Computed effects of mutations in an antibody Fv against Trichuris cytochrome b-c1 complex subunit 6

Target, cytochrome b-c1 complex subunit 6 from Trichuris: MAEEEIQDPLQKLREKCKEDPCGKFVQALGVCTERVLSRKSTEENCHDEVVDLMTCVDKCAVSRAFKMLK

Starting Fv, with heavy and light chains each numbered sequentially: VH: EVQLVESGGDLVKPGGSLKLSCAASGFTFSSYMMSWVRQTPDKRLEWVATITSDGSKTYYPDTVKGRFTISRDNAKNTLYLQMSSLKSEDTAMYYCTRIPNPGQLNFLWMDYWGQGTSVTVSS VL: NIMMTQSPSSLAVSAGEKVTMNCKSSQSLFNSNVQMILLAWYQQKPGQSPKLLIYWASNRASGVPDRFTGSGSGTDFTLTISSVQTEDLAVYYCHQKLRLDSRTFGGGTKLEIK

In silico complex, binder last:
Amino acid sequence: MAEEEIQDPLQKLREKCKEDPCGKFVQALGVCTERVLSRKSTEENCHDEVVDLMTCVDKCAVSRAFKMLK
Amino acid sequence: EVQLVESGGDLVKPGGSLKLSCAASGFTFSSYMMSWVRQTPDKRLEWVATITSDGSKTYYPDTVKGRFTISRDNAKNTLYLQMSSLKSEDTAMYYCTRIPNPGQLNFLWMDYWGQGTSVTVSS
Amino acid sequence: NIMMTQSPSSLAVSAGEKVTMNCKSSQSLFNSNVQMILLAWYQQKPGQSPKLLIYWASNRASGVPDRFTGSGSGTDFTLTISSVQTEDLAVYYCHQKLRLDSRTFGGGTKLEIK
């Protein structure tokens, strides 16, 4: 049995959603990440950017998953 | 098609200098951070230098800081590594690498590597 | 200066077998400011340059087959190949990038196919 081919179908949808329509949130997180990692120490975090991306991706993936069931 | 082609590797004596070049094509070079990574004869990989997309910041490990200079010419789509005060431990295959821009999912990681150019430092 | 230790240094398996290799870092690779695990895996086939295989600990790079799975957290990471193919002959390196000026590779795990 090919256990390694068993994957969360929602995870694949989430990955596609990151490219479209959630690309702007991926970029916002990437810009914040570059800024944070360029410093030895900082109080700055990217939590808002992570939440914004996750919110977009969750909405997109759930919507697409429901369309597949219909 | 993304291509990175290194050149300038040679046999040099300890204390010598060498300048490596990397010609980039198939992508908007000025939008990407670039790095040099070397592979020593024992197959270990070692980061050597990184430069931001606009060239404004550079980063080096202590092992090469002060001896190596990374630079880029965005008009010519070319990355450079100026090496000086070369030591036998600098003997390696030197790879040119690309770091995706922040809008890409694999941002931070080196997604394309050239074929490498060989540098040997020996008496 | 983060030490990256890979094990085993080499292994040989038959095609179709499951392979697990490990990478251990001297400190946590989770950065809470960016909420990411700052680890990648690279594959280097004989005579070729390294190729990005897994990024952010568990995400497959473009074109990487589903048989490759990255997992782990904190200081302990695993690369698993569910059913090894003959083209998987390579050295596999883990790599951390905790900061833009802090980047180290593991010593590599050489995979051979019988």

All structures and outcomes below were predicted by a structural model and, though plausible, were not verified by measurement.

Design 1. The starting Fv, the first baseline, received heavy p.Phe107Thr/p.Leu108Ile in CDR-H3 and light p.Gln35Ile/p.Met36His in CDR-L1. Phe107 had touched target Gly30 and Glu34, Leu108 target Leu37, and Gln35 target His47 and Val50; Met36 had no consistent partner. Computed binding went down. The Fv could not be placed reliably, possibly for want of the aromatic ring against the target helix.

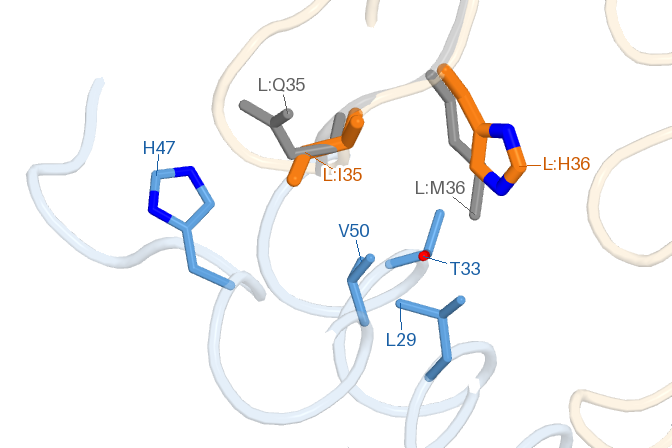
Light p.Gln35Ile/p.Met36His is shown with old side chains in gray, new ones in orange, and target Leu29, Thr33, His47 and Val50 in blue. In every panel, a dashed line is a polar contact in that particular model; some don't hold up in repeat predictions, and the text doesn't count them.

Design 2. Light p.Asn33Gln lengthened a CDR-L1 residue that had hydrogen-bonded to the backbone of target loop residues Thr42, Glu44 and Cys46 and rested against Asn45. Predicted affinity increased, and this became the baseline. Gln33 kept those interactions and reached target Val36, although heavy Leu108 lost target Leu37. The extra methylene probably added nonpolar contact while preserving the amide's hydrogen bonds.

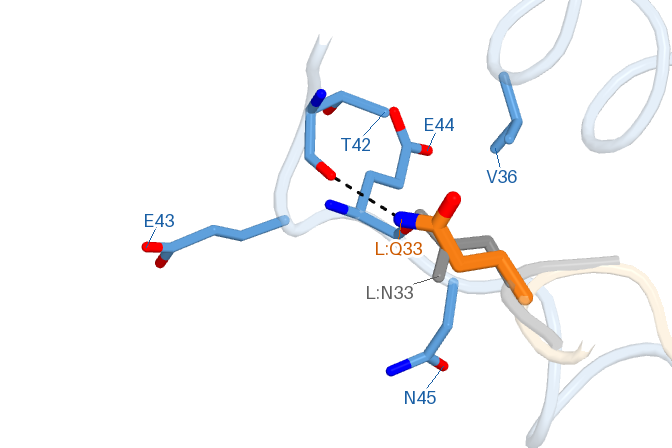
Light p.Asn33Gln is shown with target Val36, Thr42, Glu44 and Asn45.

Design 3. Heavy p.Pro100Gly/p.Pro102Leu/p.Gly103Ser in CDR-H3 was combined with light p.Met36Leu. Pro100 had no consistent partner, Pro102 lay against target Gly30 and Val31, Gly103 grazed target Val26 and Gln27, and Met36 now met target Leu29. The design was predicted to bind better and was carried forward. Leu102 added target Glu34, Ser103 settled against target Gln27, and Leu36 only brushed target Thr33. Heavy Phe107 gained target Val26 and Leu29, and heavy Leu108 gained target Thr33. Removing two prolines may have let the loop fit the helix more closely, though no mutation was isolated.

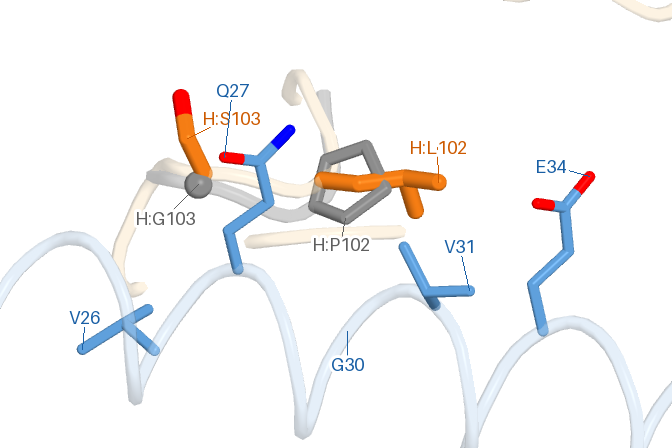
Heavy p.Pro102Leu/p.Gly103Ser is shown with target Gln27, Gly30, Val31 and Glu34.

Design 4. Heavy p.Leu105Trp in CDR-H3 accompanied light p.Phe30Tyr/p.Leu98Ile in CDR-L1 and CDR-L3. Leu105 had contacted target Lys18, Glu19 and Val26; Phe30 had no lasting contact, and Leu98 skimmed target Leu37. Computed binding went up, giving a new baseline. Trp105 kept target Lys18 and Val26 and exchanged Glu19 for Leu29 and Leu53, while both light positions stayed peripheral. The indole's reach over hydrophobic residues offered a likely, though unproven, explanation.

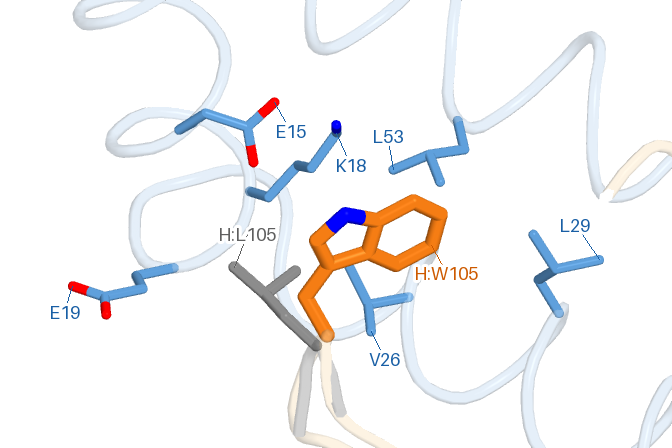
Heavy p.Leu105Trp is shown with target Lys18, Glu19, Val26, Leu29 and Leu53.

Design 5. The mutations were heavy p.Leu102Val/p.Phe107Val and light p.Leu100Tyr. The heavy residues had covered the target helix from Val26 to Glu34, while Leu100, in CDR-L3, touched target Leu37 and Ser38 and shared a backbone hydrogen bond with the former. Predicted affinity decreased sharply. No dependable complex emerged, perhaps because two short valines could not cover the same surface.

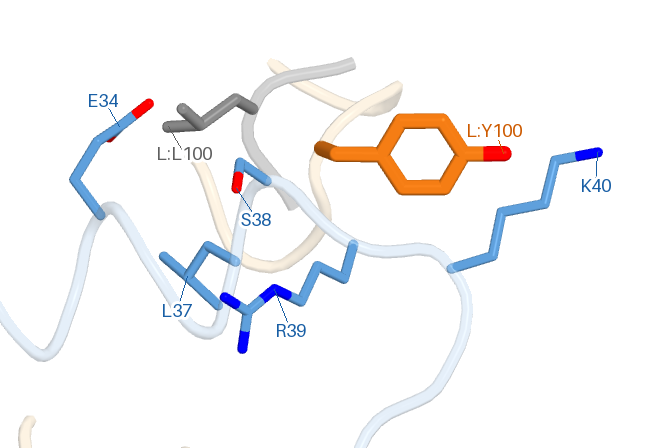
Light p.Leu100Tyr is shown with target Leu37, Ser38 and Lys40.

Design 6. Heavy p.Thr52Lys in CDR-H2 was paired with light p.Val34Met/p.Gln35Met/p.Leu36Gln. Val34 had nestled against target Thr33, Val36 and Cys46, and Gln35 against target Val50; Thr52 and Leu36 grazed target Glu34 and Thr33, respectively. The Fv was predicted to bind far worse, and its position was uncertain. Methionine may have been too long for the site of light Val34.

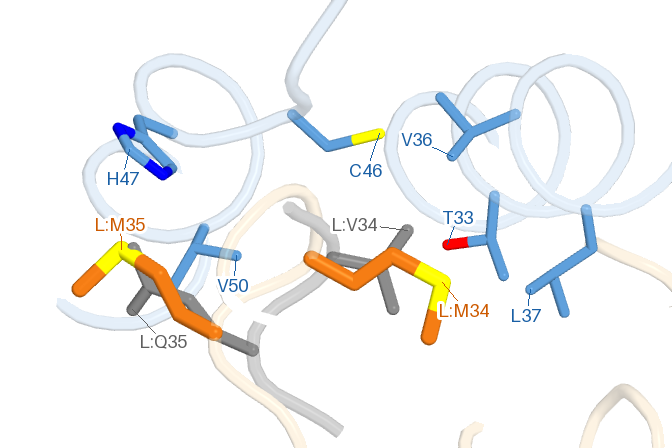
Light p.Val34Met/p.Gln35Met is shown with target Thr33, Val36, Cys46 and Val50.

Design 7. Light p.Ile98Val shortened a residue in marginal contact with target Leu37. Computed binding was essentially unchanged, and the baseline stayed. Valine made the same glancing contact, suggesting that the missing methyl group mattered little.

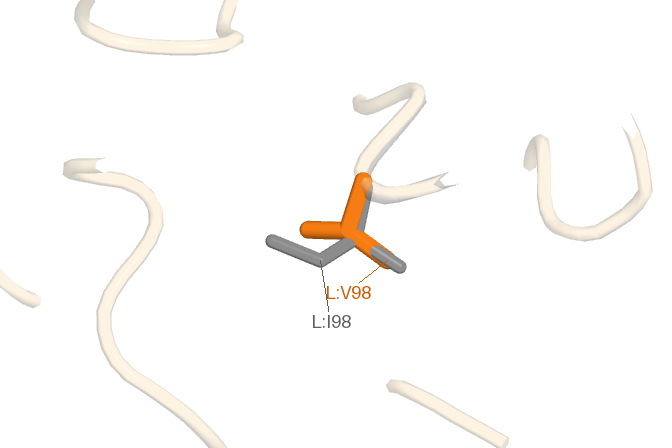
Light p.Ile98Val is shown with no target residue near enough to draw.

Design 8. Heavy p.Ser103Phe/p.Leu108Ser was joined by light p.Arg60Gln in CDR-L2. Ser103 had touched target Gln27, Leu108 target Thr33 and Glu34, and Arg60, faintly, target Lys12. Predicted affinity decreased. Phe103 found no additional partner, Gln60 brushed target Gln7, and Ser108 held no contact, so lost leucine packing was a plausible cause.

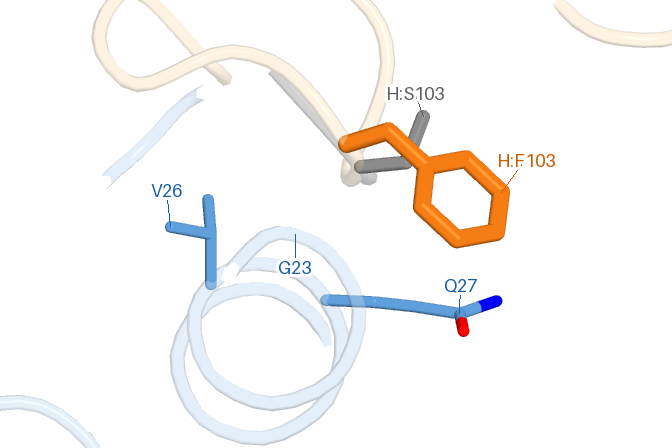
Heavy p.Ser103Phe is shown with target Gly23, Val26 and Gln27.

Design 9. Heavy p.Leu102Trp/p.Ser103Leu and light p.Leu100His were introduced. Leu102 had covered target Gly30, Val31 and Glu34, Ser103 target Gln27, and Leu100 target Leu37 and Ser38. Computed binding went down. Trp102 gained target Gln27 as Leu103 lost it, His100 added hydrogen bonds to the target backbone at Leu37 and Ser38, and light Arg99 left target Lys40. The new contacts apparently did not repay the lost packing.

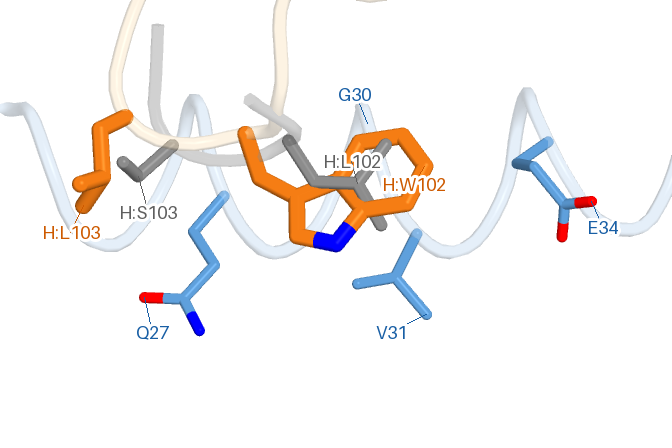
Heavy p.Leu102Trp/p.Ser103Leu is shown with target Gln27, Gly30, Val31 and Glu34.

Design 10. Heavy p.Leu102Pro/p.Ser103Val/p.Trp105Pro altered three residues lying on the target helices, and light p.Gln33Asn reverted the residue bridging target Val36 and the Thr42–Cys46 loop. This design was predicted to bind much worse and had no reliable placement. The prolines may have distorted CDR-H3, compounding the loss of the indole and of the previously favorable glutamine.

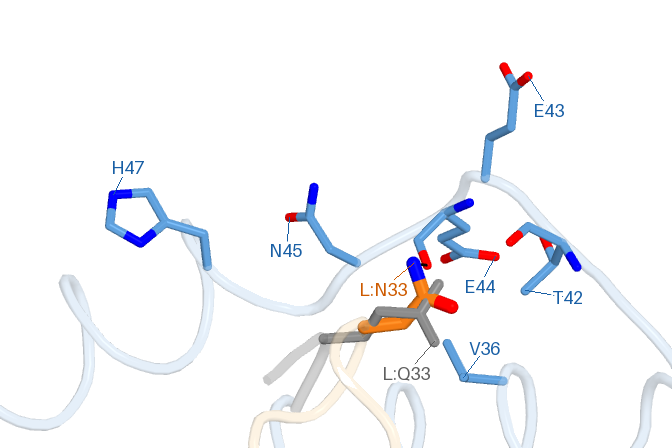
Light p.Gln33Asn is shown with target Val36, Thr42, Glu44 and Asn45.

Design 11. The light chain received p.Leu36Phe/p.Arg60Lys/p.Ile98Asp/p.Arg99Ser. The first three residues had grazed target Thr33, Lys12 and Leu37, respectively, and Arg99 lay against target Lys40 despite their like charges. Predicted affinity decreased. Phe36 reached target Leu29, but Lys60 had no partner, and Asp98 and Ser99 only skimmed target Leu37. Light Asn59 lost a hydrogen bond to target Glu15, and light framework Asp66 a salt bridge to target Lys12. These losses may have outweighed any relief of repulsion.

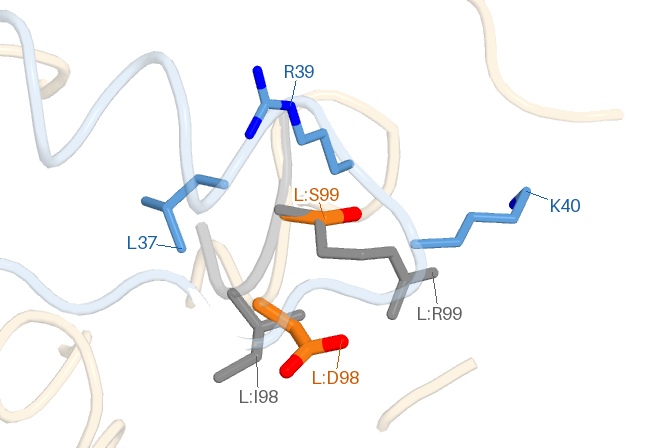
Light p.Ile98Asp/p.Arg99Ser is shown with target Leu37, Arg39 and Lys40.

Design 12. Heavy p.Leu102Gly/p.Ser103Thr came with light p.Ser32Ala/p.Leu36Thr. The heavy pair had covered target Gln27, Gly30, Val31 and Glu34, whereas the light pair made little contact. Computed binding went down steeply. Gly102 and Ala32 formed backbone hydrogen bonds with target Gln27 and His47, respectively, and heavy Met33 met target Glu34, but neither threonine engaged. These gains probably could not replace the packing of Leu102.

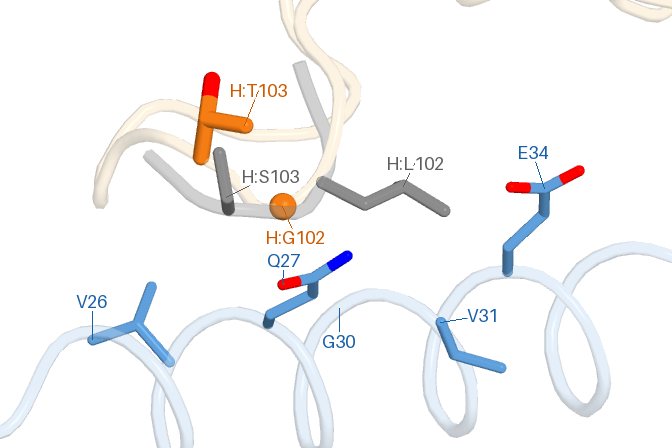
Heavy p.Leu102Gly/p.Ser103Thr is shown with target Gln27, Gly30, Val31 and Glu34.

Design 13. Heavy p.Leu102Phe was combined with light p.Leu36Thr/p.Leu100Ile. Leu102 had rested on target Gly30, Val31 and Glu34, Leu36 brushed target Thr33, and Leu100 held target Leu37 and Ser38. A large decrease in predicted affinity followed. Phe102 added target Gln27, which heavy Ser103 lost; Ile100 kept the earlier contacts, and Thr36 had none. Such modest changes did not explain the size of the drop.

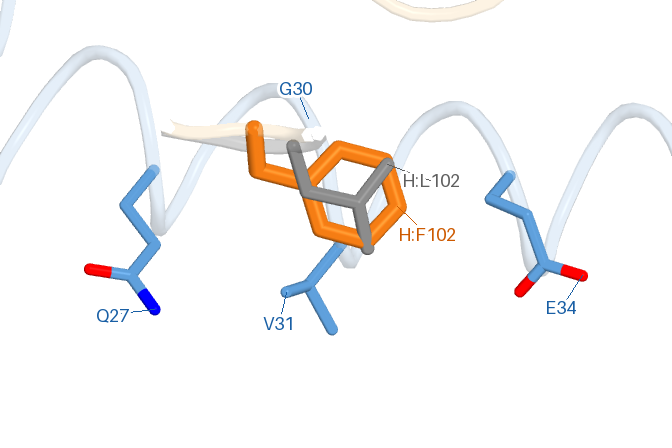
Heavy p.Leu102Phe is shown with target Gln27, Gly30, Val31 and Glu34.

Design 14. Light p.Gln35Ile replaced a residue touching target Val50. Predicted affinity stayed about level, and the mutation was not kept. Ile35 added target His47 while heavy Trp105 lost target Val26, changes that may have cancelled out.

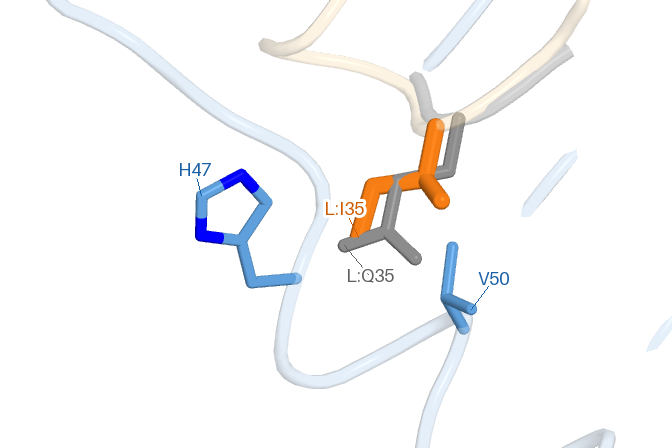
Light p.Gln35Ile is shown with target His47 and Val50.

Design 15. Light p.Val34Ile enlarged the residue seated against target Thr33, Val36 and Cys46. The design was predicted to bind about as well as the baseline, which was retained. Isoleucine had the same partners, suggesting room for an extra methyl group but no benefit from it.

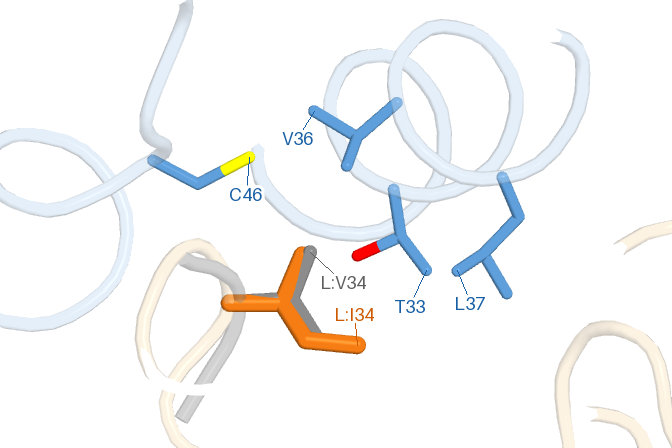
Light p.Val34Ile is shown with target Thr33, Val36, Leu37 and Cys46.

Design 16. Heavy p.Trp105Lys accompanied light p.Asn31Arg/p.Gln35Ile. Trp105 had spanned target Lys18, Val26, Leu29 and Leu53, Asn31 grazed target Val36 and Leu37, and Gln35 touched target Val50. Computed binding went far down, leaving no trustworthy complex. Because p.Gln35Ile alone had been neutral, the likelier causes were the lost indole and the new positive charges beside hydrophobic surfaces.

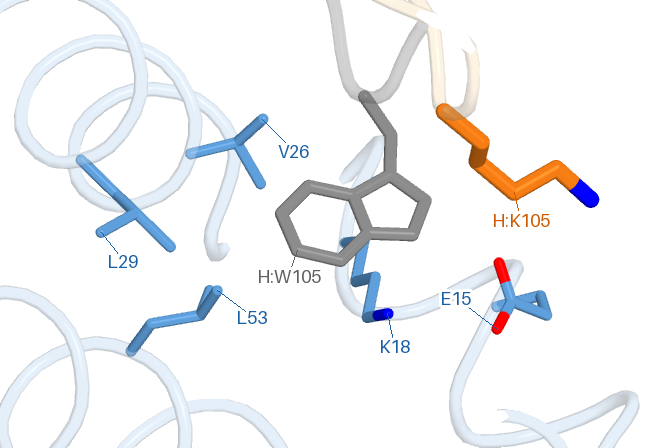
Heavy p.Trp105Lys is shown with target Lys18, Val26, Leu29 and Leu53.

Design 17. Heavy p.Thr52Leu/p.Phe107Lys was paired with light p.Asn31Gly/p.Leu38Phe. Phe107 had covered target Val26, Leu29, Gly30 and Thr33, and Leu38 target Leu37; Thr52 and Asn31 made only glancing contacts. Predicted affinity decreased greatly, and the binding orientation was unresolved. Lysine in place of a ring on a largely nonpolar surface was one likely cause.

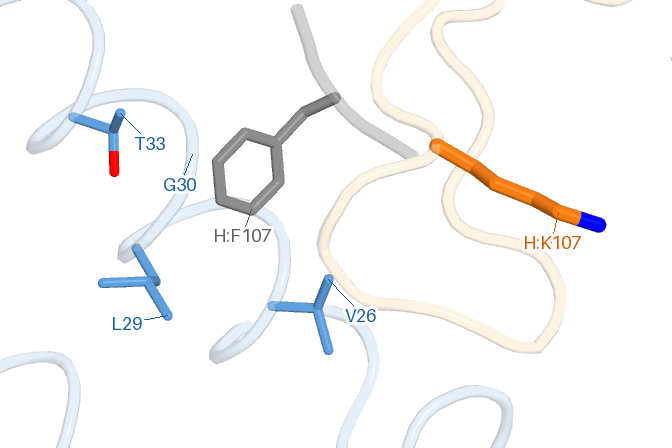
Heavy p.Phe107Lys is shown with target Val26, Leu29, Gly30 and Thr33.

Design 4 was the best overall and was predicted to bind far better than the starting Fv, with a confidently modelled interface. It carried heavy p.Pro100Gly/p.Pro102Leu/p.Gly103Ser/p.Leu105Trp and light p.Phe30Tyr/p.Asn33Gln/p.Met36Leu/p.Leu98Ile.

Final sequence: VH: EVQLVESGGDLVKPGGSLKLSCAASGFTFSSYMMSWVRQTPDKRLEWVATITSDGSKTYYPDTVKGRFTISRDNAKNTLYLQMSSLKSEDTAMYYCTRIGNLSQWNFLWMDYWGQGTSVTVSS VL: NIMMTQSPSSLAVSAGEKVTMNCKSSQSLYNSQVQLILLAWYQQKPGQSPKLLIYWASNRASGVPDRFTGSGSGTDFTLTISSVQTEDLAVYYCHQKIRLDSRTFGGGTKLEIK

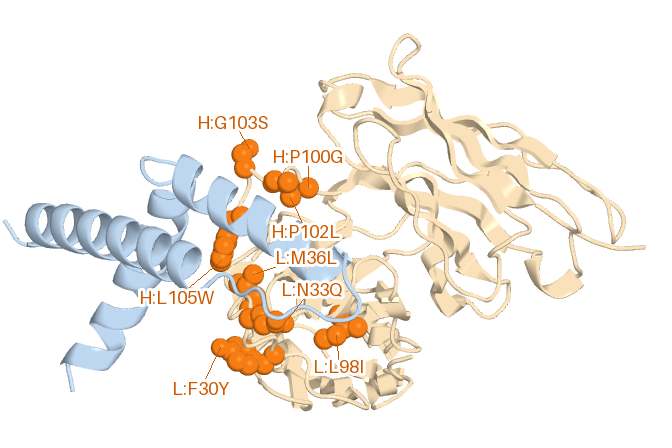
The final complex is shown with the target in pale blue, the Fv in pale orange and the mutated side chains as orange spheres.

On the target helices, the predictions favored a largely hydrophobic CDR-H3: heavy Trp105 and Phe107 as aromatic rings over target Val26 and Leu29, heavy Leu102 and Leu108 as aliphatic cover from target Gly30 to Glu34, and small heavy Ser103 beside target Gln27. In the light chain, they favored the long amide of Gln33 against the target loop backbone, the only gain isolated to one mutation. They also favored valine or isoleucine at light position 34, light Leu38 and Leu100 around target Leu37, and light Asn59 and Asp66 as polar partners for target Glu15 and Lys12. Light positions 35 and 98 tolerated isoleucine and valine, respectively. The predictions argued against removing either aromatic ring, shrinking heavy Leu108 to serine, or replacing heavy Leu102 or light Leu100, although each of these changes was tested only alongside others.